# Replacements in a minibinder against a Hyphomicrobiales dihydroorotate dehydrogenase

An arginine, projecting from a helix beside a histidine, marked the site addressed by this 65-residue minibinder on dihydroorotate dehydrogenase from Hyphomicrobiales. All structures and effects on binding were computed, not measured.

Target sequence: MNRQDGTPDPRDPDLVWKIAPRTMWEQAEASGRFDGAPVDLADGFIHFSTASQLRETAARHFSGQSDLLLIAVNGPALGPALKYEPSRGGDLFPHLYGPLPLSAVRAVMPLPLDAQGRHVFPEGVA

Starting binder: SYEAALKHVLTRFAQLGQMVKSLLHVAETDGDEAEVERMFKSIEKYRAMVMKAADEFKTGKLSLQ

Structure prediction before any mutation:
């Protein structure tokens, strides 16, 4: 589901989301796949967030960081390697057991900081 | 090149530092012991990966992708 201007609608339940530094994502684009951030490599799966989990993820793990990207991914395109597993607070989080193929990416957009040092999310992110 | 390999290793050390900063932030804000323990384990694993890259740099065996 897309917004009127063609960008993904954060309320689309099929989307899973990744926050990553621009330079890290540029390396993935050059190589043709995203193998994971440091924590993903350490844990053995790529951590994603649902739209409702994004703000807390940013506040906990990306606080104050600039030059970040917000990456929308088509969850169904990832197949059975995408699993919803208990994590923070006992809630289910999307985990991908394998690399993220760039063909599953729906959008890449800036995730800037506001004047108070908080990240500014697209309309529709709770 | 030597400069690219050095930058690669130093970048990985910087990423490890960011993981530690994130853990400190979580520990200071809500104190969820299970989350802190999971983050600490991830840091330990990534540190091992960083040290492997550093050793490969020192021996000239580091392959950049």
């Amino acid at each position: 589901m897309n917004r009127q201007d063609g960008t993904p609608d954060p309320r689309d339940p099929d989307l899973v989301w990744k926050i990553a530094p621009r330079t890290m994502w540029e390396q993935a684009e050059a190589s043709g796949r995203f193998d994971g951030a440091p924590v993903d490599l350490a844990d053995g799966f790529i951590h994603f967030s649902t739209a409702s989990q994004l703000r807390e993820t940013a506040a906990r793990h990306f606080s104050g960081q600039s030059d970040l990207l917000l990456i929308a991914v088509n969850g169904p395109a990832l197949g059975p390697a995408l699993k919803y597993e208990p994590s923070r607070g006992g809630d289910l989080f999307p985990h991908l057991y394998g690399p993220l193929p760039l063909s599953a990416v729906r959008a890449v957009m800036p995730l800037p900081l506001d004047a108070q040092g908080r990240h500014v999310f697209p309309e529709g992110v709770a | 090149s030597y400069e690219a390999a050095l930058k690669h290793v130093l970048t990985r050390f910087a990423q490890l530092g960011q993981m530690v900063k994130s853990l400190l932030h979580v520990a200071e804000t809500d104190g969820d012991e299970a989350e802190v323990e999971r983050m600490f384990k991830s840091i330990e694993k990534y540190r091992a990966m960083v040290m492997k890259a550093a050793d490969e740099f020192k021996t000239g065996k580091l392959s950049l992708q």

In the starting model, that arginine, target R60, formed salt bridges with binder D30 and E35. The binder's first helix ran past target A59 to H61, and its second lay against target P38 to D43. Each round was compared with the template, the best design up to that point.

## Round 1: S to N at position 22

The binder with N22 was predicted to bind far more avidly than the template. On the first helix, S22 had hydrogen-bonded to the backbone of target H61. N22 kept that bond, rested against H61 and added a hydrogen bond to target Q65, probably through the amide's longer reach. The replacement was carried forward.

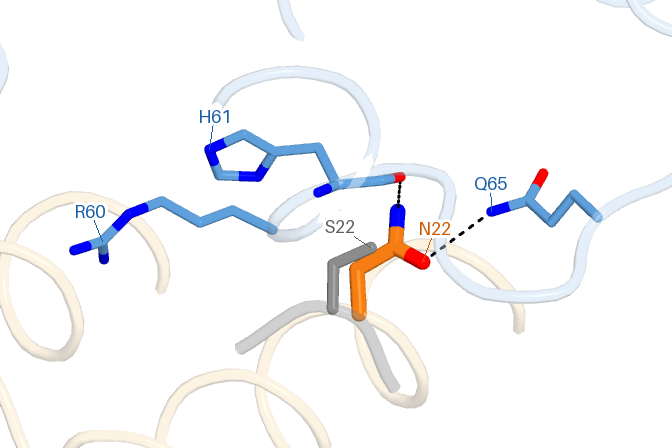
S to N at position 22, with the old side chain in gray, the new in orange, and target R60, H61 and Q65 in blue. Here and below, any dashes link polar atoms that lie close in one sampled model; some don't hold up in repeat predictions, and the text doesn't count them.

## Round 2: M to I at position 39 and S to E at position 42

In predicted binding, this pair made the binder far inferior to the template. On the second helix, M39 had touched target H61 and S42 had hydrogen-bonded to target D43, but the variant could not be placed reliably. Repulsion between E42 and D43 or poorer packing by isoleucine may have contributed.

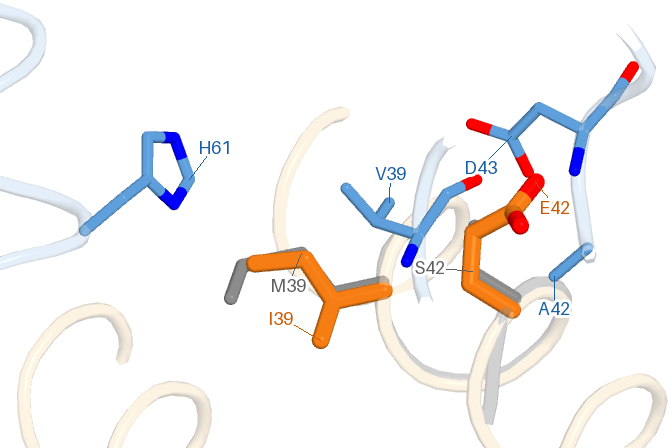
M to I at position 39 and S to E at position 42, overlaid on the template pose, with target V39, A42, D43 and H61.

## Round 3: Q to H at position 15

With H15, the binder was expected to grip more loosely than the template. Both side chains lay against target P38 from the first helix, so the contacts did not explain the decline.

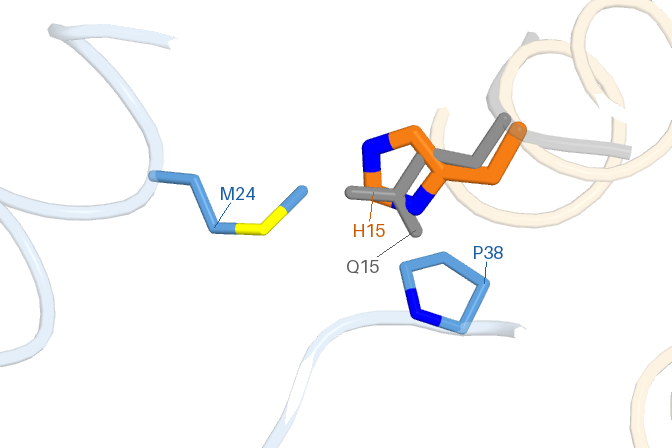
Q to H at position 15, with target M24 and P38.

## Round 4: S to V at position 63

This replacement reinforced the modelled interaction. Binder position 63, in the C-terminal loop, had no lasting target contact before or after, and binder E35 lost its salt bridge and packing with target R60. The gain was unexplained, and V63 entered the template.

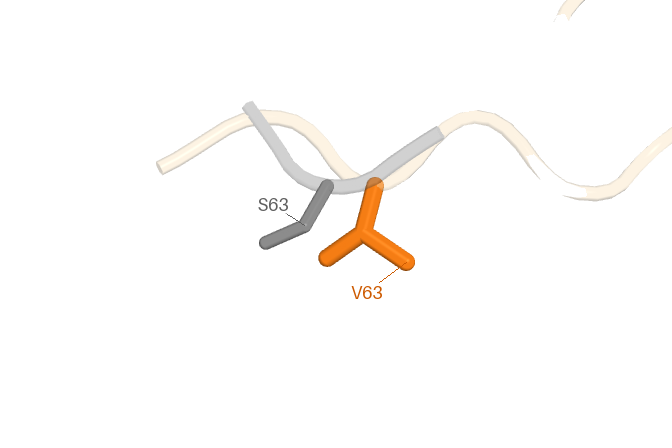
S to V at binder position 63, with no target residue near enough to draw.

## Round 5: T to N at position 11

The binder with N11 was predicted to bind far less avidly than the template. Neither residue engaged the target consistently. Asparagine's low helix propensity may have unsettled the first helix, although the contacts offered no evidence.

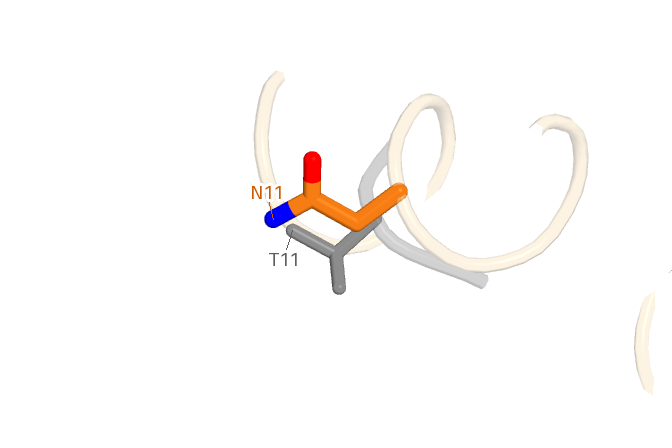
T to N at position 11, with no target residue near enough to draw.

## Round 6: N to Y at position 22

In computed binding, Y22 left the binder far inferior to the template. N22 had bonded to target Q65 and the H61 backbone, whereas the variant had no dependable binding mode. The ring was probably too large for a space that accepted serine and asparagine.

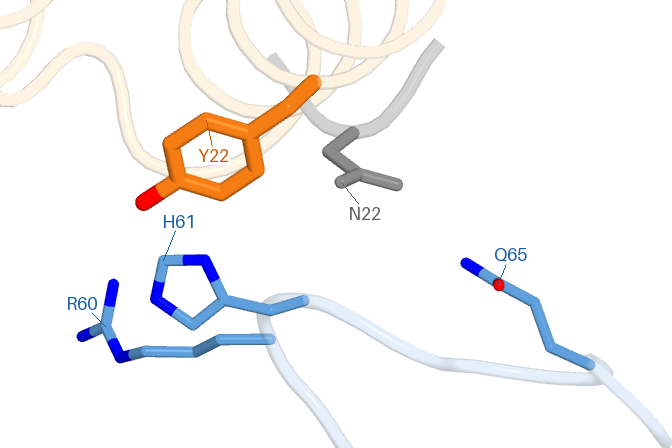
N to Y at position 22, with target R60, H61 and Q65.

## Round 7: Q to E at position 15 and K to R at position 45

Once both replacements were made, the binder was expected to grip more tightly than the template. E15 rested on target P38 as Q15 had. On the second helix, K45 had merely leaned on target A42, while R45 also hydrogen-bonded to its backbone and formed a salt bridge with target D43. Binder E35 regained target R60, and binder Y46 reached A42. The guanidinium's extra bonds were a plausible cause, but neither replacement was tested alone. Both were retained.

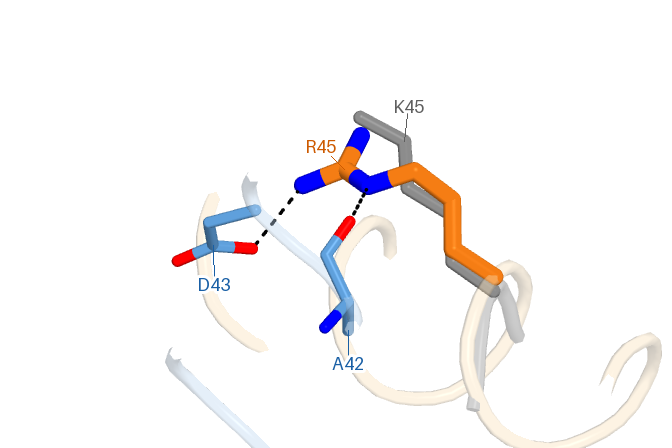
K to R at position 45, with target A42 and D43.

## Round 8: H to N at position 25 and I to V at position 43

The modelled interaction was essentially undisturbed by this pair. On the first helix, H25 had bonded to the backbone of target A59 and lain against target R60 and S63. N25 exchanged that packing for a second backbone bond, to R60. Binder position 43 still lacked a stable target contact, and binder M19 gained one with target P38. The template was unchanged.

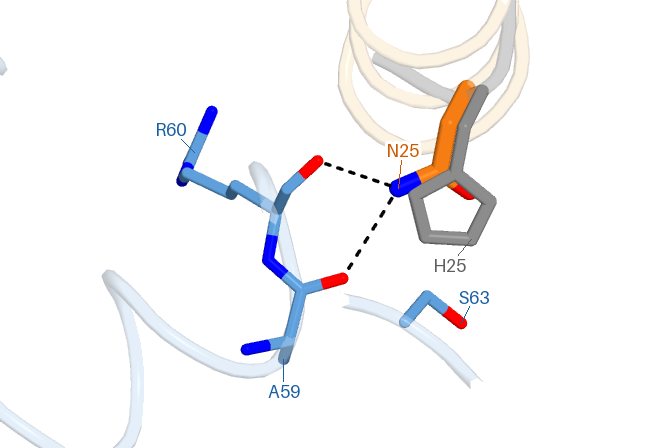
H to N at position 25, with target A59, R60 and S63.

## Round 9: N to D at position 22 and V to L at position 26

The binder with D22 and L26 was predicted to bind far less avidly than the template. D22 lost asparagine's bond to the target H61 backbone and only grazed H61 and Q65, perhaps because a carboxylate cannot donate a hydrogen bond. L26 met target R60 as V26 had, but binder D30 lost its salt bridge there. Either replacement could have been responsible.

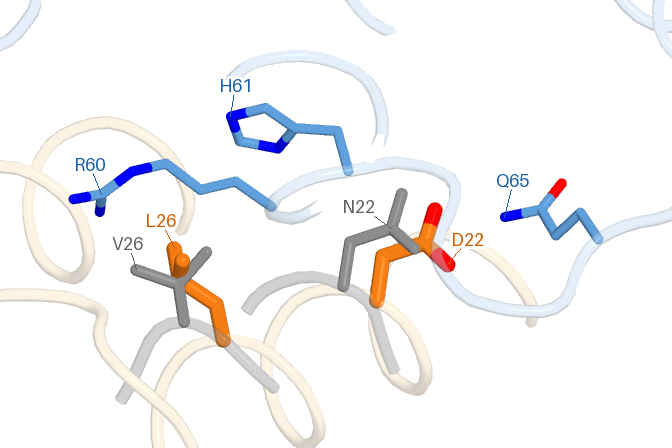
N to D at position 22 and V to L at position 26, with target R60, H61 and Q65.

## Round 10: R to M at position 45

For predicted binding, M45 was far inferior to the template's arginine. The bonds to target A42 and D43 disappeared, and the binder shifted, bringing M45 against target P8, P10 and M109. Binder E35 and Y46 lost packing with target R60 and A42, respectively. Arginine's polar bonds had probably helped position the helix.

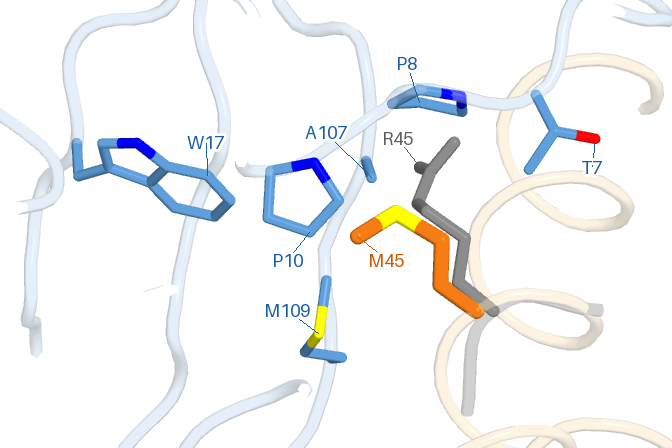
R to M at position 45, with the old binder overlaid on the new pose, near target P8, P10 and M109.

## Round 11: E to W at position 35

With W35, the binder was expected to grip far more loosely than the template. E35, early in the second helix, had lain against target R60 and R88, forming a salt bridge with R60. No reliable pose emerged for the variant, possibly owing to the lost charge or added bulk.

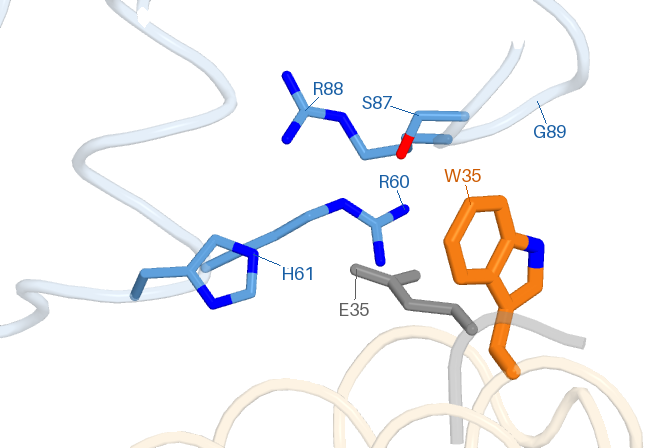
E to W at position 35, overlaid on the template pose, with target R60, H61 and R88.

## Round 12: Y to V at position 46

This replacement severely undermined the modelled interaction. From the second helix, Y46 had covered target P38 and A42, whereas the variant's placement was uncertain. Valine was presumably too short to span that nonpolar patch.

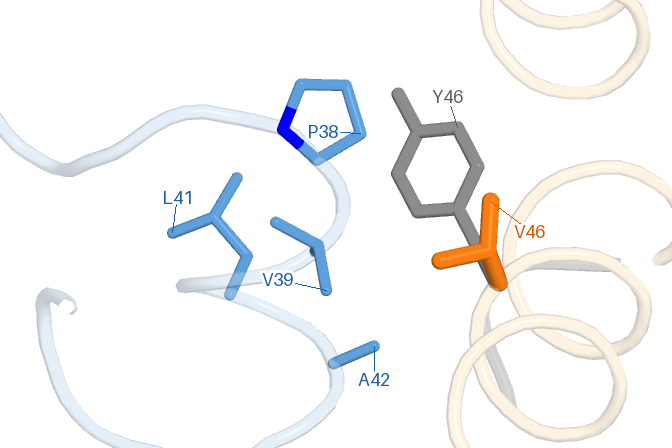
Y to V at position 46, with target P38, V39, L41 and A42.

## Round 13: S to I at position 42

The binder with I42 was predicted to bind far less avidly than the template. Serine's hydrogen bond to target D43 gave way to packing against target V39 and D43. Binder M19 lost V39, and binder E35 lost target R60, which gained a salt bridge with binder D32. A bulky nonpolar group probably crowded this spot and left the D43 carboxylate less satisfied.

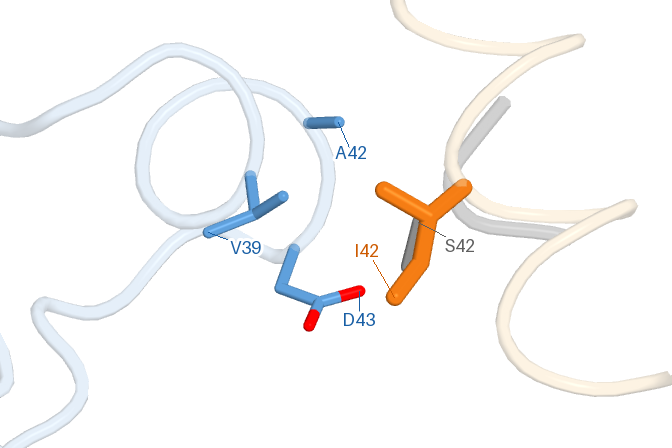
S to I at position 42, with target V39, A42 and D43.

## Round 14: E to L at position 35

In computed binding, L35 made the binder far inferior to the template. Leucine could not reproduce the salt bridge with target R60, and the complex was not modelled with confidence. Because leucine is near glutamate in size, lost charge seemed a likelier common cause than bulk here and in round 11.

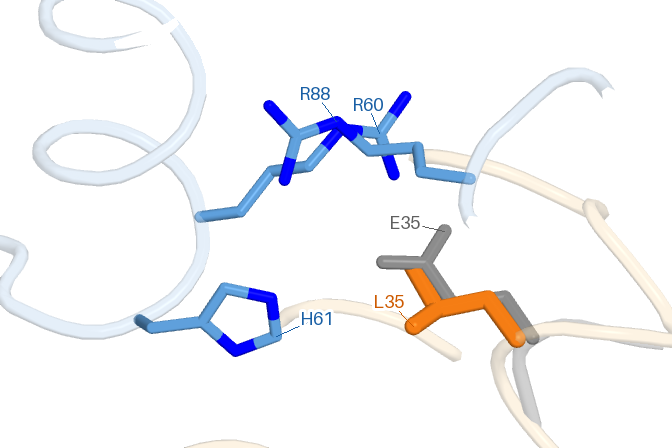
E to L at position 35, overlaid on the template pose, with target R60, H61 and R88.

## Round 15: H to N at position 25

With N25 alone, the binder was expected to grip about as tightly as the template. As in round 8, backbone bonds to target A59 and R60 apparently compensated for histidine's packing. The replacement was not adopted.

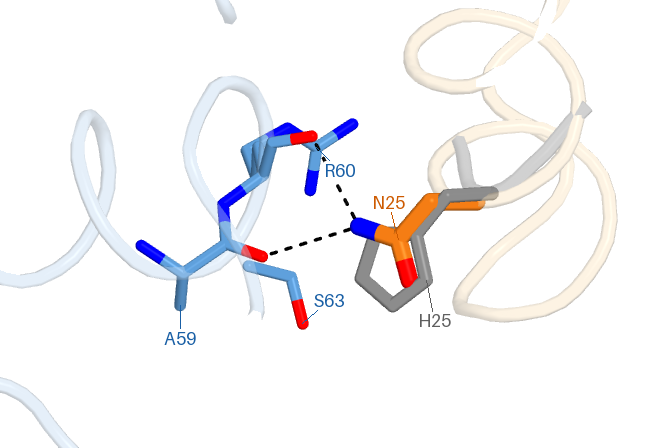
H to N at position 25, with target A59, R60 and S63.

## Round 16: R to E at position 45

The predicted interaction was strongly undermined by this charge reversal. E45 only brushed target A42 and lost the salt bridge with target D43, which probably repelled it. Binder E35 and Y46 again lost packing with target R60 and A42.

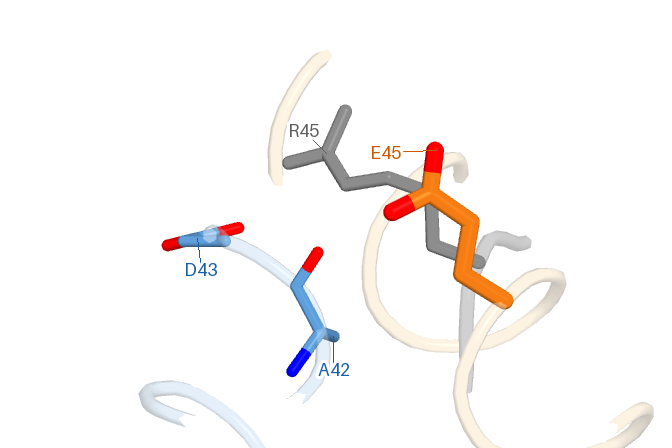
R to E at position 45, with target A42 and D43.

## The final design and what the predictions favored

The best design carried N22, V63, E15 and R45, from rounds 1, 4 and 7. It was predicted to bind far better than the start, with a confidently modelled interface.

Final binder: SYEAALKHVLTRFAELGQMVKNLLHVAETDGDEAEVERMFKSIERYRAMVMKAADEFKTGKLVLQ

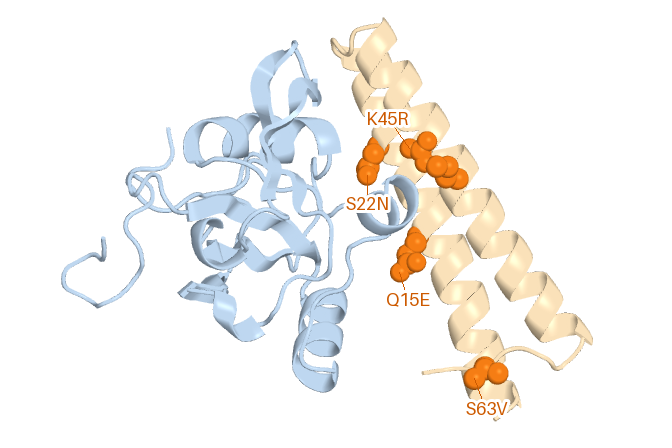
The final complex, with the target in pale blue, the binder in pale orange, and side chains differing from the start as orange spheres.

The predictions favored complementary charges at two places: acidic binder D30 and E35 around target R60, and binder R45 beside target D43. They also favored a compact hydrogen-bond donor at binder position 22, with asparagine best among those tried, a small hydroxyl at 42, and a large ring at 46 over target P38 and A42. Binder M19, V26, M39 and M49 supplied packing, though none was varied alone. Position 25 accepted histidine or asparagine. T11 and V63 were preferred, and H15 disfavored, for reasons the contacts did not reveal.

The predictions argued against hydrophobic residues at binder positions 35, 42 and 45, a bulky ring at 22, valine at 46 and an acid at 45. Acids at 22 and 42 were also suspect, although each was tried only alongside another replacement.